Scientist: A leucine near the end of the target, a lysozyme from Bacteroidales, sits on a helix with nanobody side chains gathered around it. I want to understand what suits this site.

The target sequence: MFSYLGRDSLLAAVLSYNVGPYRLKGYGKRPKSRLLKKLESGDRNIYKEYVSFRCYKGKVVPSIERRRKVEFMLLFEE

The starting nanobody: EVQLVESGGGLVQPGGSLRLSCAASGFTEGYYRESWVRQAPGKGLEWIGRISSSGNPTYNPSLQSLVTISRDNSKNTLYLQMNSLRAEDTATYYCARLDISPYELDFYWGQGTTVTVSS

The two are predicted to dock like this:
């Protein structure tokens, strides 16, 4: 699904597994995420975009945010 | 149950060295990534380094002269060697692991081990 992203394919796949592919790719009226746009353009400054997937029912959830930060540390390849 | 257990923390004098361990149980063989992270009191998470199933570690550049990450696969244990310790290295140290399979991505982290660097 995200193999075209090369070194970022695992990072995208893990996030897609956690939040669903349509939050990344968009569907219908849902636009493509800023994260995926930056990944496709080769922009390496993606930490804030990755960690932004931290809400449940419209509120920032600190435990989800912490998980996103640690996932990024496991997955991001310069 | 799958578990990661950190150990080896404690009180150490400035300039000293310490080796932390992260023992993994209940995991199967396969592709994985493991990382050490730390959190100093009142501060955010800081990445120390990562190792994958291929065995080559990658480090936070600001720490790479002070730390070494290694693994003993026969014990399924990840290590963090820290040298020339300073007061700013006082933190809780955590290991984290992602198991990678075609059907599942399983994420785990331990409860941490505390290192205090003090005279």
């Amino acid at each position: 699904m995200f193999s075209y992203l090369g070194r970022d394919s695992l990072l995208a796949a893990v996030l897609s597994y956690n939040v669903g592919p349509y939050r990344l790719k968009g569907y219908g009226k849902r636009p493509k995420s800023r994260l995926l746009k930056k990944l496709e353009s080769g922009d390496r400054n993606i930490y804030k975009e990755y960690v932004s997937f931290r809400c449940y029912k419209g509120k920032v959830v600190p435990s989800i945010e912490r998980r996103r930060k640690v996932e990024f540390m496991l997955l991001f390849e310069e | 149950e799958v578990q990661l257990v950190e150990s080896g923390g404690g009180l150490v004098q400035p300039g000293g060295s310490l080796r932390l361990s992260c023992a993994a149980s209940g995991f199967t063989e396969g592709y994985y990534r493991e990382s050490w992270v730390r959190q100093a009191p009142g501060k955010g998470l800081e990445w120390i380094g990562r190792i994958s199933s291929s065995g080559n570690p990658t480090y936070n550049p600001s720490l790479q002269s002070l730390v070494t990450i290694s693994r003993d696969n026969s014990k399924n244990t990840l290590y963090l060697q820290m040298n020339s310790l300073r007061a700013e290295d006082t933190a809780t140290y955590y290991c984290a692991r992602l198991d990678i399979s075609p059907y599942e991505l399983d994420f785990y982290w331990g409860q941490g081990t505390t290192v205090t660097v003090s005279s």

Colleague: That is target Leu74, numbering sequentially along each chain rather than by an antibody scheme. The binder's Arg33, Ser35, Arg50 and Phe107 all touch it. Every structure and outcome here is a computed prediction, plausible but unconfirmed by measurement.

Scientist: What does mutating the binder's proline 57 to isoleucine do?

Colleague: It ties with the starting design in silico. Neither side chain at this CDR2 position makes lasting contact with the target. The parent sequence, meaning the best design so far, stays unchanged.

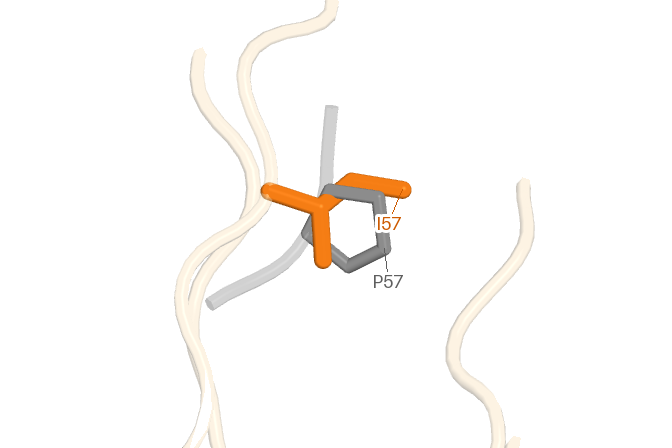
Proline 57 to isoleucine, with the old side chain gray and the new one orange; target residues, blue in close-ups, are too distant to appear. Each close-up shows one of several predicted models, with close polar atoms joined by dashes; the discussion ignores those that don't recur across predictions.

Scientist: What about arginine 33 to serine, arginine 97 to phenylalanine and isoleucine 100 to lysine together?

Colleague: That candidate underperforms badly. In the parent sequence, Arg33 in CDR1 hydrogen-bonds to the backbone of target Leu74 and Leu75 and forms a salt bridge with Glu77. In CDR3, Arg97 grazes target Leu74 and Ile100 rests on target Leu10. The candidate cannot be placed reliably, and no single mutation can take the blame.

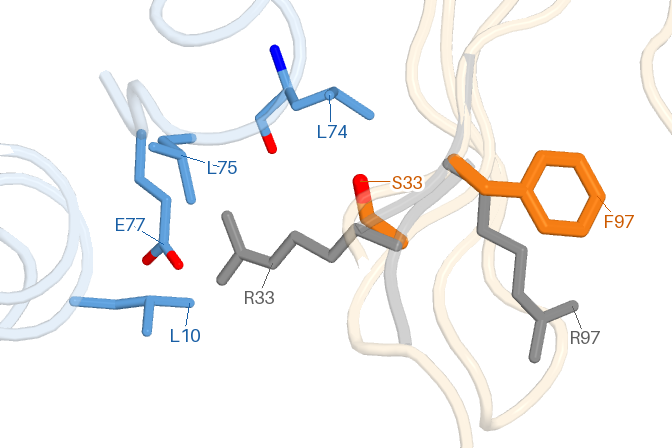
Arginine 33 to serine and arginine 97 to phenylalanine, overlaid on the parent's pose beside target Leu10, Leu74, Leu75 and Glu77.

Scientist: And arginine 33 to tyrosine alone?

Colleague: It also underperforms by a wide margin, with no dependable docking arrangement. Arginine offers a positive charge and several hydrogen-bond donors, suited to backbone carbonyls at a helix end and a nearby glutamate. Tyrosine probably cannot replace that combination.

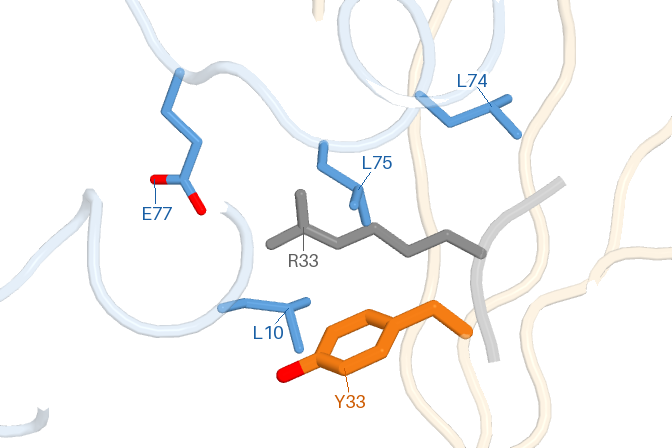
Arginine 33 to tyrosine, with target Leu10, Leu74, Leu75 and Glu77.

Scientist: How do proline 57 to isoleucine, glutamate 104 to tyrosine and aspartate 106 to glycine fare together?

Colleague: They outperform the parent sequence in silico, and all three carry forward. Glu104 in CDR3 only brushes target Tyr17 beforehand, and none of the new residues holds a steady contact, although binder Tyr31 now meets target Leu10. The contacts do not clearly explain the gain. Removing two negative charges or changing the loop's flexibility might help, but neither CDR3 mutation is tested alone.

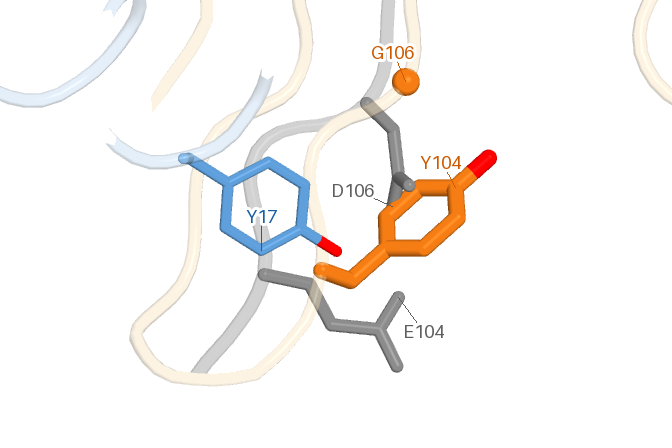
Glutamate 104 to tyrosine and aspartate 106 to glycine, with target Tyr17.

Scientist: What does arginine 33 to tyrosine do in this new parent sequence?

Colleague: It underperforms heavily. Tyr33 reaches target Leu10, but the backbone hydrogen bonds, salt bridge and Leu74 contact disappear, and binder Tyr31 leaves Leu10. A nonpolar contact seems a poor trade for those polar interactions.

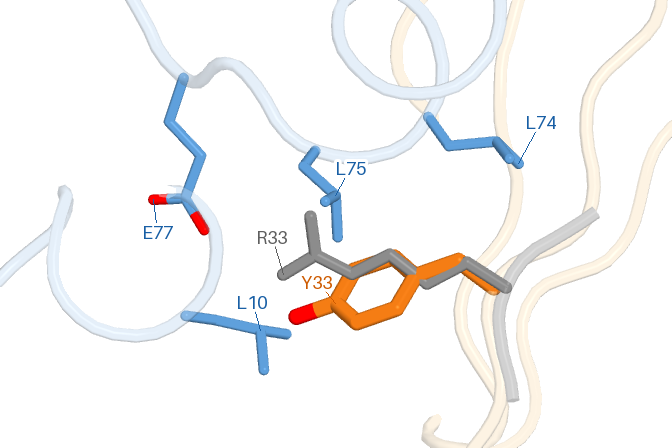
Arginine 33 to tyrosine, near target Leu10, Leu74, Leu75 and Glu77.

Scientist: And leucine 105 to tyrosine?

Colleague: This candidate outperforms the parent sequence and replaces it. Leu105 in CDR3 lies against target Val14 and Tyr17; tyrosine keeps both and adds Leu10 and Ala13. Its longer, flat side chain plausibly covers more of this hydrophobic helix face. Elsewhere, binder Arg33 takes over from Tyr31 against target Leu10, and binder Ala96 meets target Leu74.

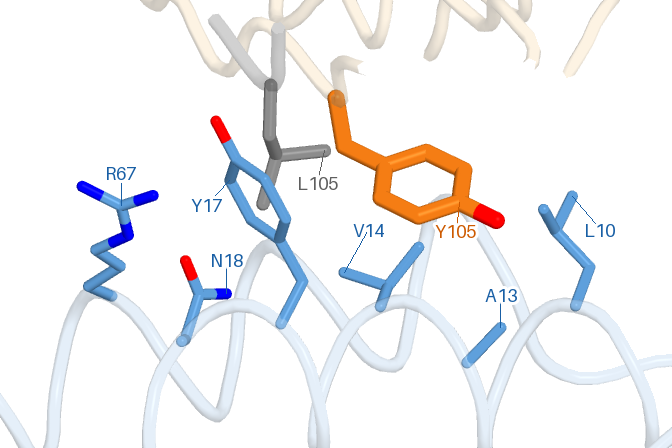
Leucine 105 to tyrosine, with target Leu10, Ala13, Val14, Tyr17, Asn18 and Arg67.

Scientist: Suppose we combine arginine 33 to phenylalanine, tyrosine 103 to phenylalanine and tyrosine 105 to tryptophan.

Colleague: The combination falls far behind in silico, and its placement is uncertain. Tyr103 only skims target Tyr17 in the parent sequence, whereas Arg33 and Tyr105 are closely engaged. Phenylalanine cannot supply arginine's polar bonds, which is a likely cause, though the effects are not separated.

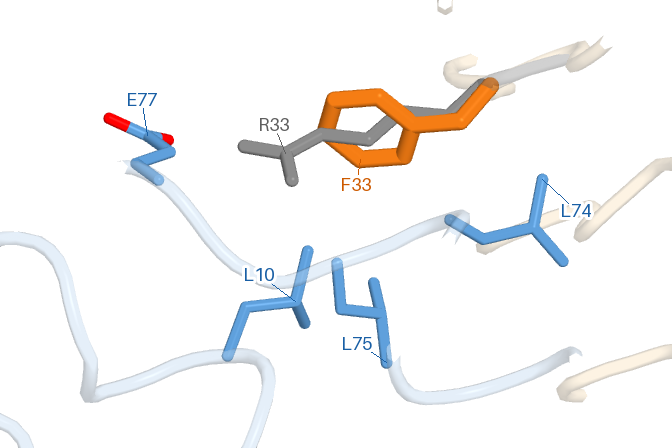
Arginine 33 to phenylalanine, with target Leu10, Leu74, Leu75 and Glu77.

Scientist: With Tyr105 in place, how does arginine 33 to tyrosine compare?

Colleague: Again it underperforms by a lot. Tyrosine preserves arginine's contact with target Leu10 and Leu74 but loses the hydrogen bonds and salt bridge. That points to the polar interactions as the important part of Arg33's role.

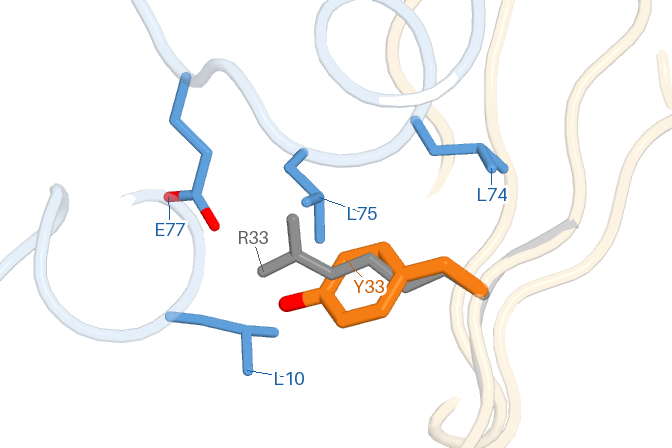
Arginine 33 to tyrosine, beside target Leu10, Leu74, Leu75 and Glu77.

Scientist: What about threonine 58 to arginine?

Colleague: It comes out about level and is not kept. Neither residue at this CDR2 position engages the target steadily. Binder Arg33 loses target Leu10, binder Ala96 loses target Leu74, and binder Trp47 loses a hydrogen bond to the backbone of target Met73, so those contacts appear dispensable here.

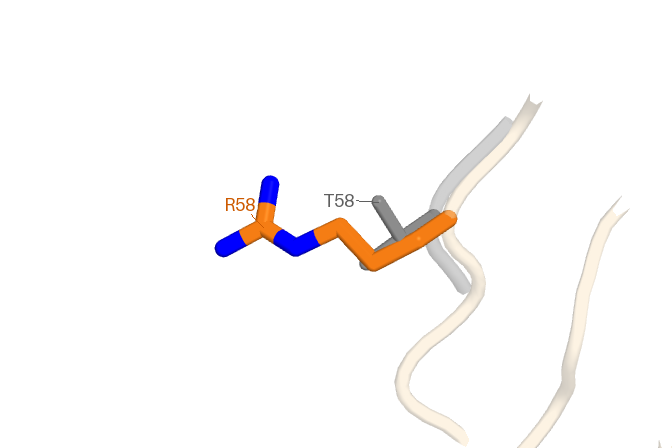
Threonine 58 to arginine, with no target residue near enough to draw.

Scientist: And arginine 97 to tyrosine?

Colleague: That underperforms the parent sequence. Both side chains, at the base of CDR3, only graze target Leu74. The contacts lost elsewhere are the same ones that Arg58 loses without penalty, so they do not explain the decline.

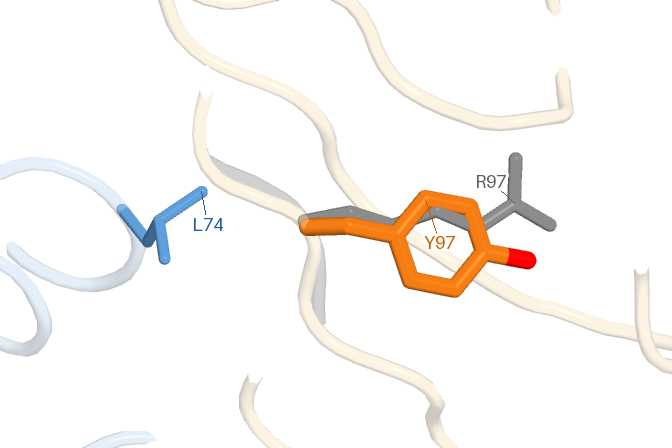
Arginine 97 to tyrosine, with target Leu74.

Scientist: How does phenylalanine 107 to aspartate fare?

Colleague: It underperforms severely in silico. Phe107 in CDR3 nestles against target Arg67, Val70, Glu71 and Leu74, while the aspartate candidate has no reliable placement. A short, charged side chain probably leaves that surface unfilled and may be repelled by Glu71, despite the nearby Arg67.

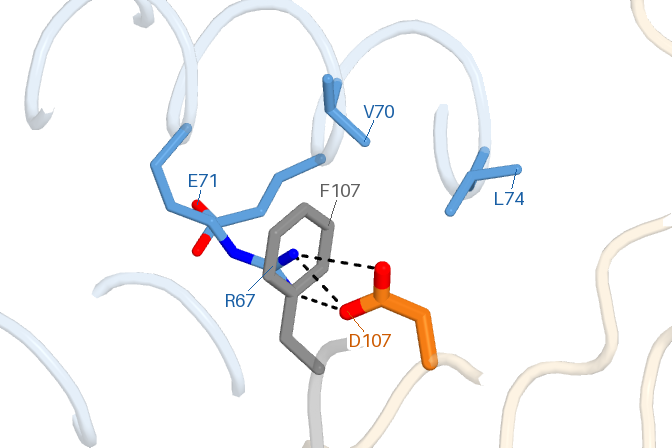
Phenylalanine 107 to aspartate, with target Arg67, Val70, Glu71 and Leu74.

Scientist: What happens with arginine 33 to leucine, isoleucine 100 to leucine and tyrosine 105 to tryptophan?

Colleague: Together they underperform by a large margin. Leu33 touches only target Leu74, with no polar bonds, while Leu100 still meets target Leu10. Trp105 keeps target Val14 and Tyr17 but loses Leu10 and Ala13, so a bigger ring need not reach more residues. Binder Trp47 also loses its backbone hydrogen bond. Several of these losses could contribute.

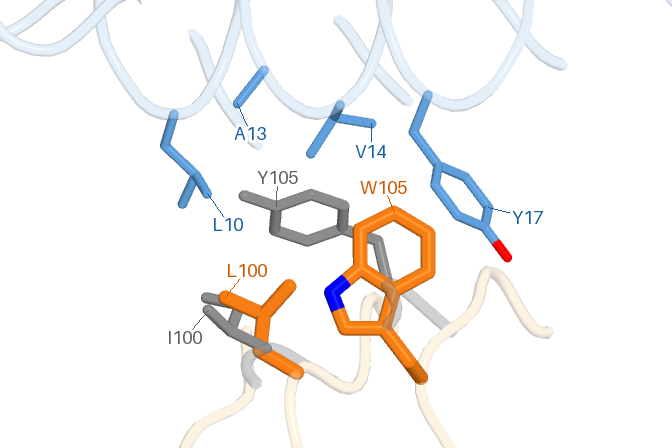
Tyrosine 105 to tryptophan and isoleucine 100 to leucine, with target Leu10, Ala13, Val14 and Tyr17.

Scientist: And serine 35 to arginine, arginine 50 to tyrosine and isoleucine 100 to proline?

Colleague: This candidate greatly underperforms, with no trustworthy pose. In the parent sequence, Ser35 in CDR1 and Arg50 in CDR2 touch target Leu74, and Arg50 hydrogen-bonds to the backbone of target Met73 and Phe76. Crowding at position 35, lost bonds at 50 and a proline-distorted CDR3 are all possible causes.

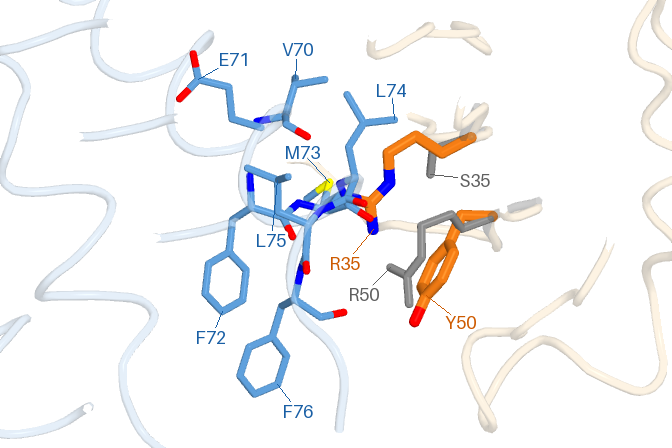
Serine 35 to arginine and arginine 50 to tyrosine, overlaid on the parent's pose beside target Val70 through Phe76.

Scientist: What does alanine 96 to leucine do?

Colleague: It underperforms sharply. At the start of CDR3, leucine keeps alanine's contact with target Leu74 and adds Val70. However, the binder's framework loses contacts: Gln39 no longer hydrogen-bonds to target Arg66, and Leu45 leaves target Arg66 and Lys69. The extra bulk may wedge the helix away from the framework.

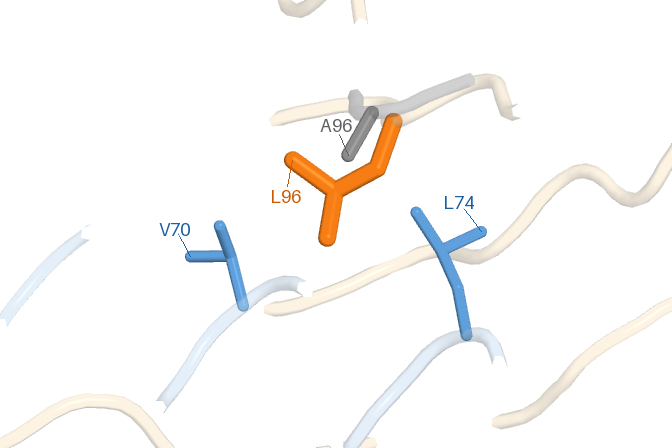
Alanine 96 to leucine, with target Val70 and Leu74.

Scientist: How about arginine 50 to alanine?

Colleague: In silico it trails far behind the parent sequence, and its position on the target is unresolved. A methyl group cannot hydrogen-bond to the backbone of target Met73 and Phe76, and offers little to Leu74. This single mutation suggests that Arg50 is another anchor at the helix end.

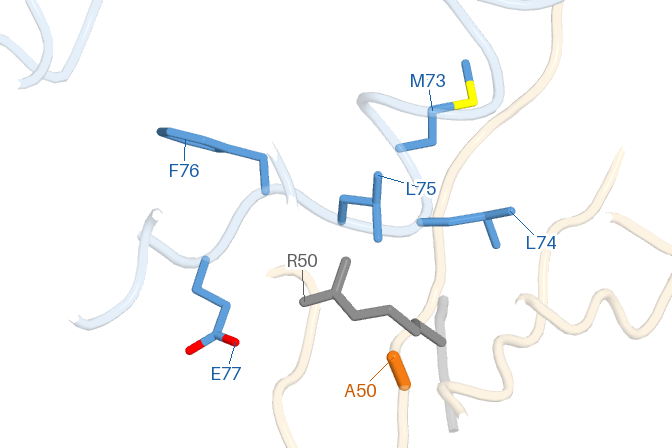
Arginine 50 to alanine, with target Met73, Leu74, Leu75, Phe76 and Glu77.

Scientist: And isoleucine 100 to valine?

Colleague: It roughly matches the parent sequence, which stays. The shorter valine only brushes target Leu10, and binder Arg33 loses its contact there too. Close packing from position 100 apparently matters little.

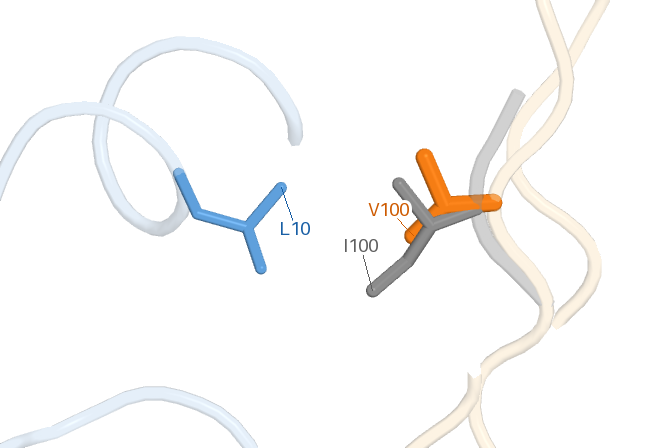
Isoleucine 100 to valine, with target Leu10.

Scientist: What about arginine 33 to leucine by itself?

Colleague: It underperforms, though less drastically than tyrosine does. Leucine stays against target Leu74 but gives up Leu10, the backbone hydrogen bonds and the Glu77 salt bridge. It may fit more easily than an aromatic ring, yet it lacks arginine's polar chemistry.

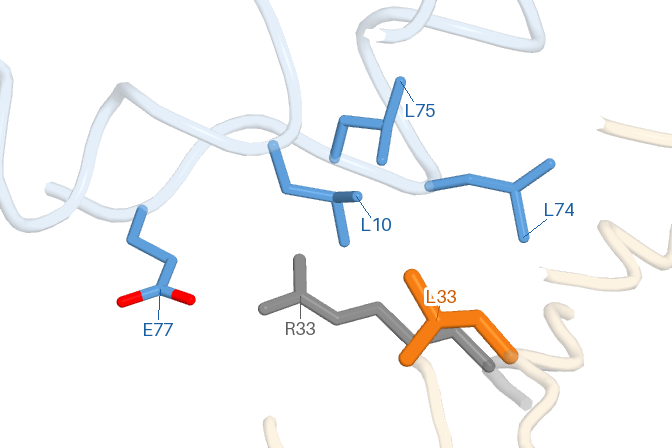
Arginine 33 to leucine, with target Leu10, Leu74, Leu75 and Glu77.

Scientist: Which design is best overall?

Colleague: The one carrying proline 57 to isoleucine, glutamate 104 to tyrosine, leucine 105 to tyrosine and aspartate 106 to glycine. It far outperforms the starting design in silico, with moderate confidence in its predicted interface. In this complex, binder Tyr104 also lies against target Tyr17.

Its sequence: EVQLVESGGGLVQPGGSLRLSCAASGFTEGYYRESWVRQAPGKGLEWIGRISSSGNITYNPSLQSLVTISRDNSKNTLYLQMNSLRAEDTATYYCARLDISPYYYGFYWGQGTTVTVSS

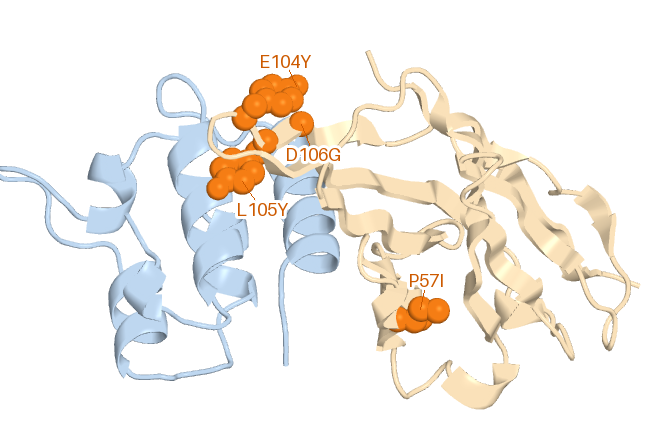
The whole final complex, with the target pale blue, the binder pale orange and the side chains that differ from the start as orange spheres.

Scientist: So what does this target want from a binder?

Colleague: The predictions favor arginines at binder positions 33 and 50, hydrogen-bonding to the target backbone from Met73 to Phe76, with Arg33 also pairing with target Glu77. They favor phenylalanine at 107 against target Val70 and Leu74, and tyrosine at 105 across target Leu10, Ala13, Val14 and Tyr17. A small residue at 96 appears to let the framework stay close to target Arg66 and Lys69. Arg97 is preferred over tyrosine for unclear reasons, and Ile57, Tyr104 and Gly106 are supported only as a group.

The modelled interface tolerates isoleucine at 57, arginine at 58 and valine at 100, none of which helps alone. The predictions argue against trading either anchoring arginine for a nonpolar or aromatic residue, putting aspartate at 107, or adding bulk at 96, even when that creates a new local contact.